Interviewer: The target is a DUF1636 domain-containing protein from Rhodobacterales: MQCYNVTLWGGLRVTGAQPTLSICTTCRDGLEARLETRGGVRLAAHVVEEHARRPEIPMKLRGIRCMSQCKRSCIVSLGAPGKFTYVFGDLDPADKTHVAALFELVEKYTKSVDGFLDRRERPDILQASILGRFPPLESQSHLVSDLQAKAS

The starting minibinder is: GEKRIRSNLQLVAYALANAGVKVDPSFSKKVSRSSMVRHYLKYVAALERGDDALFEREMREFVRFLRKKVGGHFSPDFDEELFIRRAKFLLRN

Predicted structure:
Amino acid sequence: MQCYNVTLWGGLRVTGAQPTLSICTTCRDGLEARLETRGGVRLAAHVVEEHARRPEIPMKLRGIRCMSQCKRSCIVSLGAPGKFTYVFGDLDPADKTHVAALFELVEKYTKSVDGFLDRRERPDILQASILGRFPPLESQSHLVSDLQAKAS
Amino acid sequence: GEKRIRSNLQLVAYALANAGVKVDPSFSKKVSRSSMVRHYLKYVAALERGDDALFEREMREFVRFLRKKVGGHFSPDFDEELFIRRAKFLLRN
């Protein structure tokens, strides 16, 4: 079992988990008949190629078949144990600036101890394309309250 | 100042944990904060001068020190070269 969110020497917070970028491989971008591949597969290929050039960026890549978002394609999510999780849509596999934005996001996310990034910290394309920002299930964030807590 | 050192040590601790070193409370009992800072000052000085060879040497010395102090915390799969490259990436502002 890996330790997450440990505090050392009275204040230094540490997590060891790599971010995971998940890419919906069944997403369509409208070019499927001409290119004979799904847009999500092409986006995934571009991300894999870019990471191969930049292995120093600590991330895991995975494909997910069907994320149930046919009107907001292409879809990705970014998360790590103990950190906020993000979902983004409207990504264009043919636009290299979208892939670049994903890598910029991962860099900022990795440097954030709990993975929280406000709107201004996100690359421009990833400000409006966000579909959700979710705290980890066991969160100490002030953004989370226990709706079942009893007054002591 | 002290805030930059703390945040950069958090990034280095993250890079160690990510590369396969168990950075937990027992680690902090065996490796003092002052020894982390001592090595940090050396490799960051090299990084700030743009001296990549010196940075890599100081990082290898840092890893050698850690193996002596907490060798049992290292995974057999620990990749020193990838750790050094990732640490350089994370410490570059």
């Amino acid at each position: 079992m890996q330790c997450y969110n440990v505090t050392l020497w009275g204040g230094l917070r540490v997590t060891g988990a790599q971010p995971t970028l998940s890419i919906c491989t069944t997403c369509r971008d409208g070019l499927e008949a001409r290119l004979e591949t799904r847009g999500g597969v092409r986006l995934a290929a571009h991300v894999v190629e870019e990471h191969a050039r930049r292995p120093e960026i600590p991330m895991k890549l995975r494909g997910i078949r069907c994320m149930s978002q046919c009107k907001r394609s292409c879809i990705v999510s970014l998360g790590a144990p103990g950190k906020f999780t993000y979902v983004f849509g409207d990504l264009d596999p043919a636009d290299k600036t979208h892939v670049a934005a994903l890598f910029e996001l991962v860099e900022k996310y990795t440097k954030s101890v709990d993975g929280f990034l406000d709107r201004r910290e996100r690359p421009d394309i990833l400000q409006a394309s966000i579909l959700g920002r979710f705290p980890p299930l066991e969160s100490q964030s002030h953004l989370v309250s226990d709706l079942q807590a009893k007054a002591s | 100042g002290e805030k930059r050192i703390r945040s950069n040590l958090q990034l280095v601790a993250y890079a160690l944990a990510n590369a396969g070193v168990k950075v937990d409370p027992s680690f902090s009992k065996k490796v003092s904060r002052s020894s982390m800072v001592r090595h940090y000052l050396k490799y960051v000085a090299a990084l700030e001068r743009g001296d990549d060879a010196l940075f890599e040497r100081e990082m290898r010395e840092f890893v050698r020190f850690l193996r002596k102090k907490v060798g049992g915390h290292f995974s057999p799969d620990f990749d020193e070269e990838l750790f050094i490259r990732r640490a350089k990436f994370l410490l570059r502002n």

All structures and binding effects here are inferred by computation, not measured.

With R to M at binder position 85, is attachment predicted to improve?

Designer: No, it is predicted to stay about the same, so the starting design remains the reference. In helix 5, R85 lies against target P55 and E56 and forms a salt bridge with E56. Methionine keeps the packing without the charge, suggesting the bridge is dispensable.

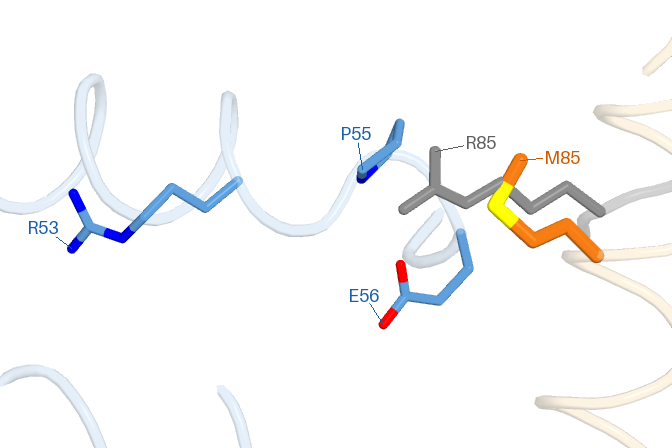
R to M at position 85, with the old side chain gray, the new one orange, and target R53, P55 and E56 blue. Each close-up shows one of several predicted models, with close polar atoms joined by dashes; a bond that most other predictions lack is treated as absent in the text.

Interviewer: Does R to F at position 86 compromise binding?

Designer: Yes, predicted binding suffers, so arginine stays. This helix 5 residue rests against target E56 and P58. The phenylalanine variant cannot be placed reliably, so its contacts offer no explanation.

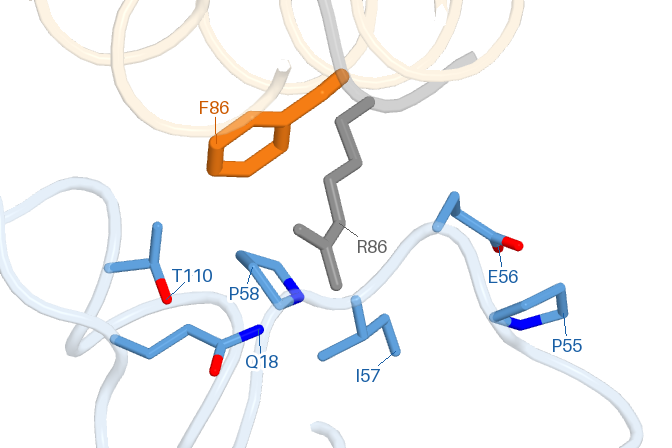
R to F at position 86, near target E56 and P58.

Interviewer: Is the variant with R to Y at position 85 predicted to bind more strongly?

Designer: No, it is predicted to bind more weakly and is dropped. Its pose is uncertain. Since methionine is tolerated here, the bulky ring is a likelier cause than the lost charge.

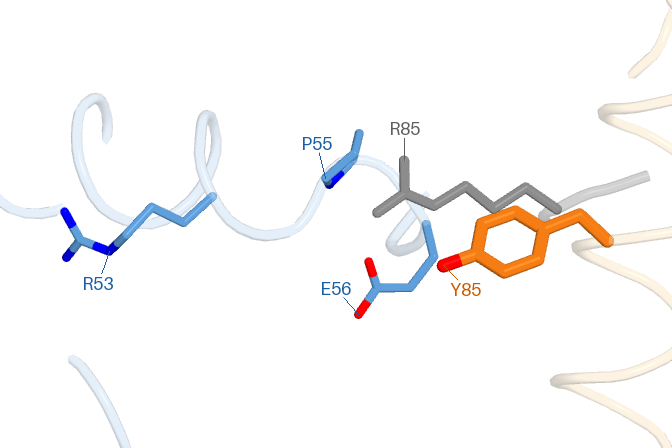
R to Y at position 85, near target P55 and E56.

Interviewer: After A to M at position 17, does the binder attach better?

Designer: Yes, it is computed to attach better and becomes the reference. In helix 1, alanine only grazes target Q2 and G16, whereas methionine settles against target T15 and G16. Its longer reach probably fills spare room, though other contacts shift too, including a new hydrogen bond from binder N18 to the target G16 backbone.

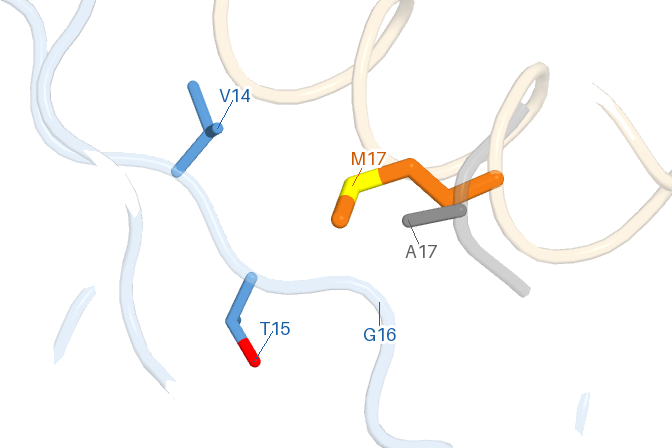
A to M at position 17, near target V14, T15 and G16.

Interviewer: Does R to Q at position 85 compromise binding?

Designer: No, predicted binding matches the reference, which stays. Glutamine gives up the salt bridge and hardly reaches target E56, again suggesting that this charge pair contributes little.

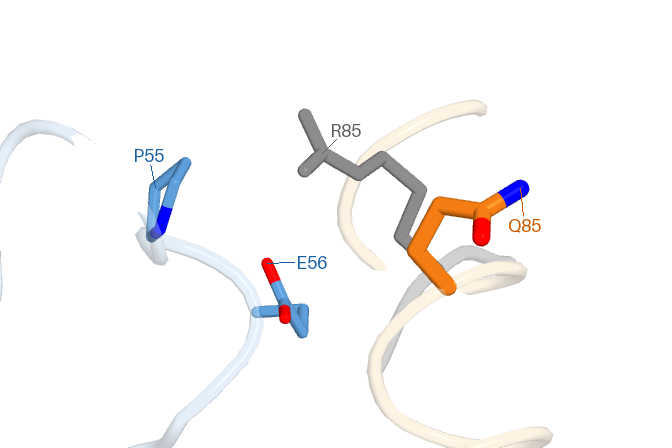
R to Q at position 85, near target P55 and E56.

Interviewer: Is F to W at position 89 expected to strengthen binding?

Designer: No, the predictions are comparable, so phenylalanine stays. From helix 5, either ring covers target E56, I57, P58 and E107. Tryptophan loses a backbone hydrogen bond to target K111 while contacts form elsewhere, with no clear net benefit.

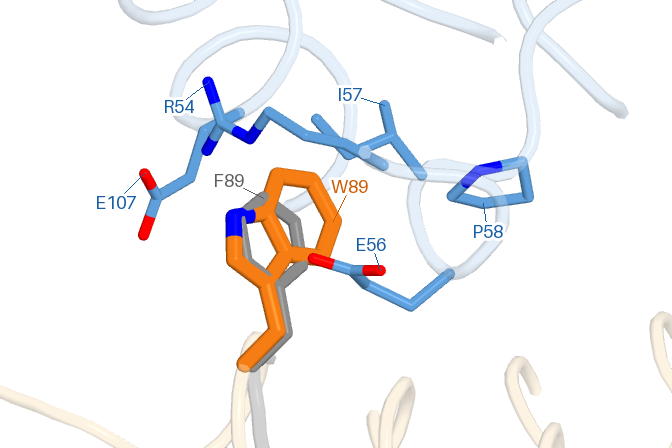
F to W at position 89, near target E56, I57, P58 and E107.

Interviewer: Does the binder attach better with S to E at position 32?

Designer: No, modelled attachment is about as before, and the reference stands. Both side chains merely brush target W9 from a loop, so the added charge seems to find no partner.

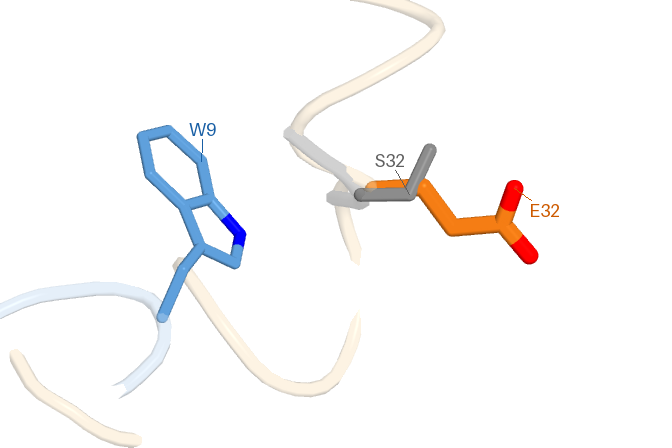
S to E at position 32, near target W9.

Interviewer: Does Y to F at position 14 compromise binding?

Designer: No, it is a predicted improvement and is carried forward. This helix 1 ring still meets target G16, Q18, P58 and T110, though no longer A17. No new contact explains the gain. Perhaps tyrosine's hydroxyl is costly to bury without a hydrogen-bond partner.

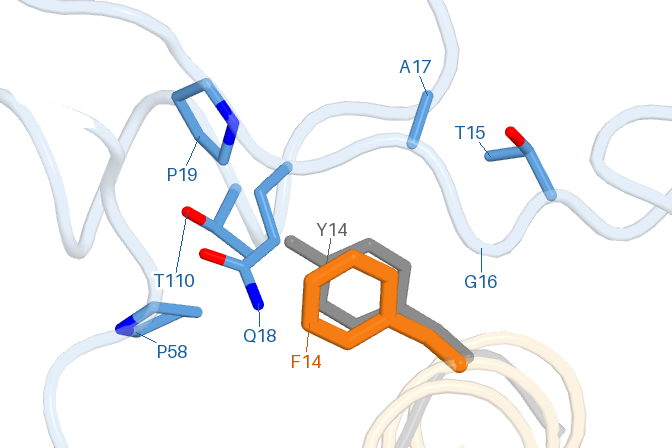
Y to F at position 14, near target G16, Q18, P58 and T110.

Interviewer: Is the variant with F to M at position 89 predicted to bind more strongly?

Designer: No, weaker binding is predicted, so phenylalanine remains. Methionine retains target I57, P58 and E107 and adds a backbone hydrogen bond to K111, but loses E56. With tryptophan tolerated, this patch appears to prefer a broad aromatic face.

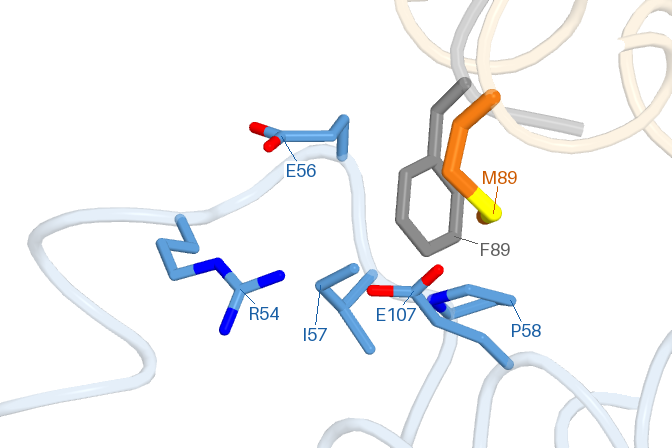
F to M at position 89, near target E56, I57, P58 and E107.

Interviewer: After D to I at position 24, does the binder attach better?

Designer: No, it is predicted to attach far less well, and aspartate stays. In this loop, aspartate only skims target V6 and L8, and isoleucine only L8. However, binder V23 shifts from target L8 to V14, and binder R6 and S28 lose hydrogen bonds to target G11 and W9. Aspartate may support a loop shape that positions other residues.

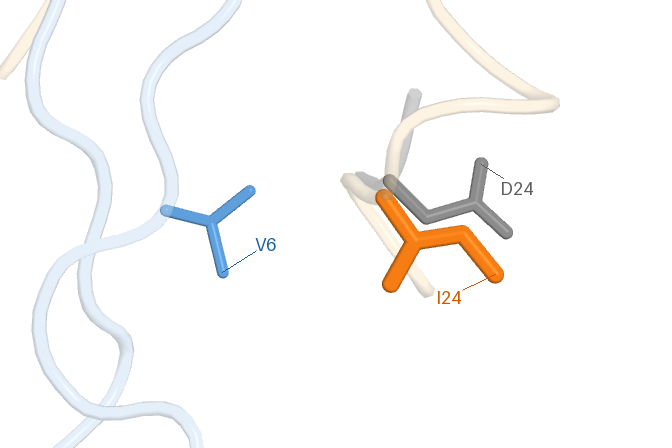
D to I at position 24, near target V6.

Interviewer: Does R to M at position 86 compromise binding?

Designer: No, computed binding improves, making this the reference. Arginine hydrogen-bonds to the backbone of target P55 and E56 and touches P58. Methionine trades those bonds for packing against E56 and P58, while binder F14 gains contact with target A17. A flexible nonpolar chain may fit where phenylalanine's rigid ring does not.

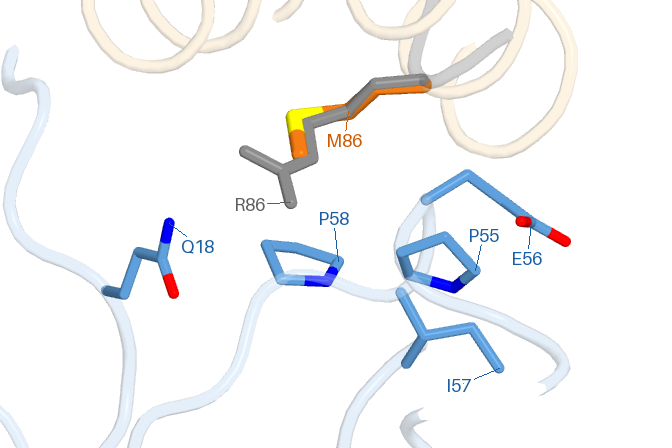
R to M at position 86, near target P55, E56 and P58.

Interviewer: Is S to A at position 28 predicted to strengthen binding?

Designer: No, it is predicted to weaken it, so serine stays in helix 2. Both residues contact target L8 and W9 and make a backbone hydrogen bond to W9, leaving no local explanation. The cost may be indirect, as binder Q10, V23 and R85 lose target V14, L8 and P55, respectively, although other contacts form.

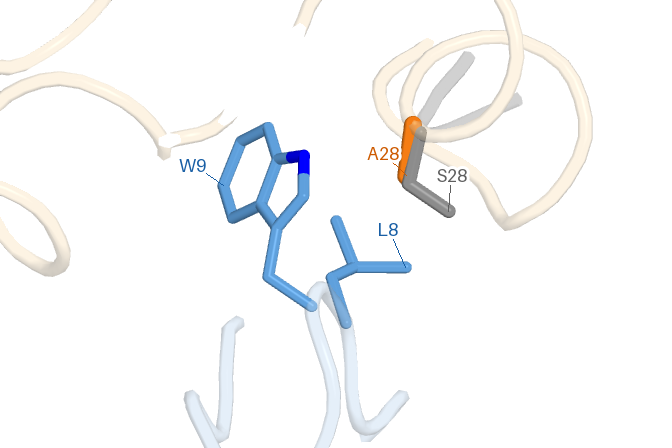
S to A at position 28, near target L8 and W9.

Interviewer: With P to E at position 25, does the binder attach better?

Designer: No, expected attachment is much the same, and the reference is unchanged. Proline in helix 2 leans on target V6, which glutamate scarcely reaches, so that contact seems minor.

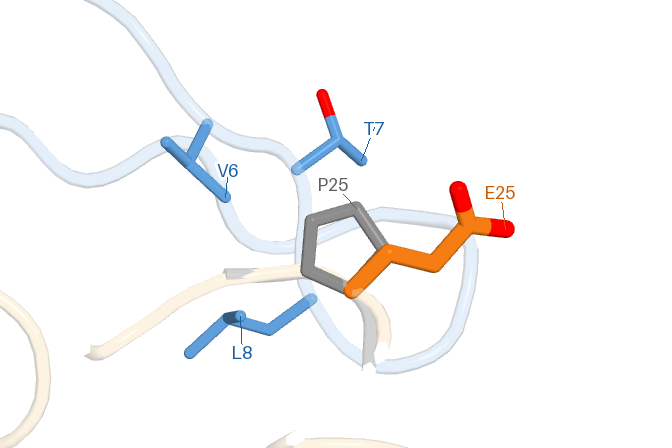
P to E at position 25, near target V6, T7 and L8.

Interviewer: Does R to K at position 92 compromise binding?

Designer: No, it is predicted to match the reference, which keeps arginine. This loop residue hydrogen-bonds to target K111 through its backbone, and lysine does the same.

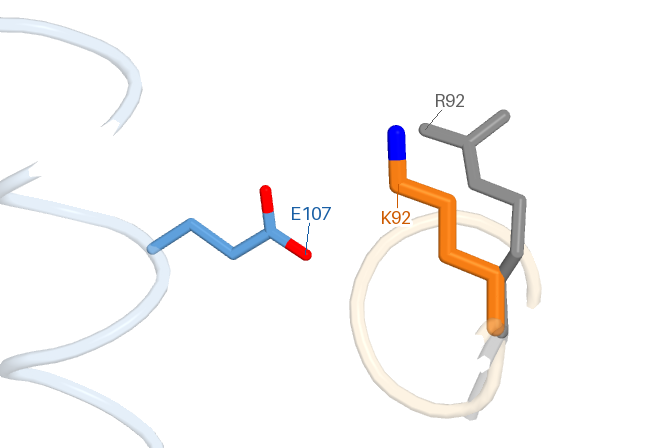
R to K at position 92, near target E107.

Interviewer: Is the variant with N to K at position 18 predicted to bind more strongly?

Designer: No, it is predicted to bind far more weakly and is set aside. From helix 1, asparagine hydrogen-bonds to target Q18 and the G16 backbone. Lysine touches both but loses the Q18 bond, and binder L11 and F14 lose some packing. The short amide, able to donate and accept hydrogen bonds, probably suits this site better than a long, charged chain.

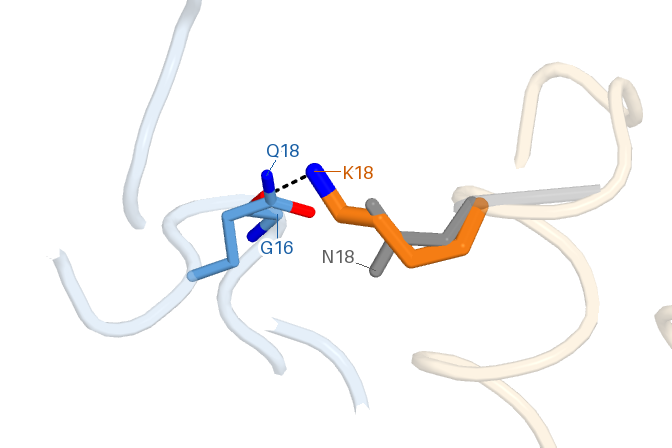
N to K at position 18, near target G16 and Q18.

Interviewer: Which design comes out best overall?

Designer: The one combining A to M at position 17, Y to F at position 14 and R to M at position 86. It is predicted to bind far better than the start: GEKRIRSNLQLVAFALMNAGVKVDPSFSKKVSRSSMVRHYLKYVAALERGDDALFEREMREFVRFLRKKVGGHFSPDFDEELFIRMAKFLLRN

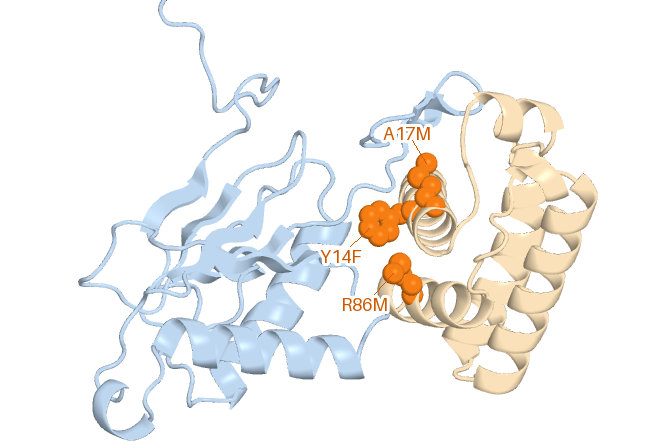
The final complex, with the target pale blue, the binder pale orange and the substituted side chains as orange spheres.

Interviewer: What does this target want from a binder?

Designer: In helix 1, the predictions favor phenylalanine over tyrosine at 14, methionine's reach at 17 and asparagine's amide at 18, all along the target loop from T15 to Q18. In helix 5, facing target E56 to P58, they favor flexible, nonpolar methionine at 86 and an aromatic ring at 89. Near target L8 and W9, they favor keeping binder S28 and also D24, despite its slight direct contact.

Binder positions 25, 32 and 92 tolerate the substitutions tried, and 85 does not appear to need its charge. The predictions argue against tyrosine at 85, phenylalanine at 86, methionine at 89 and alanine at 28, and most strongly against lysine at 18 and isoleucine at 24.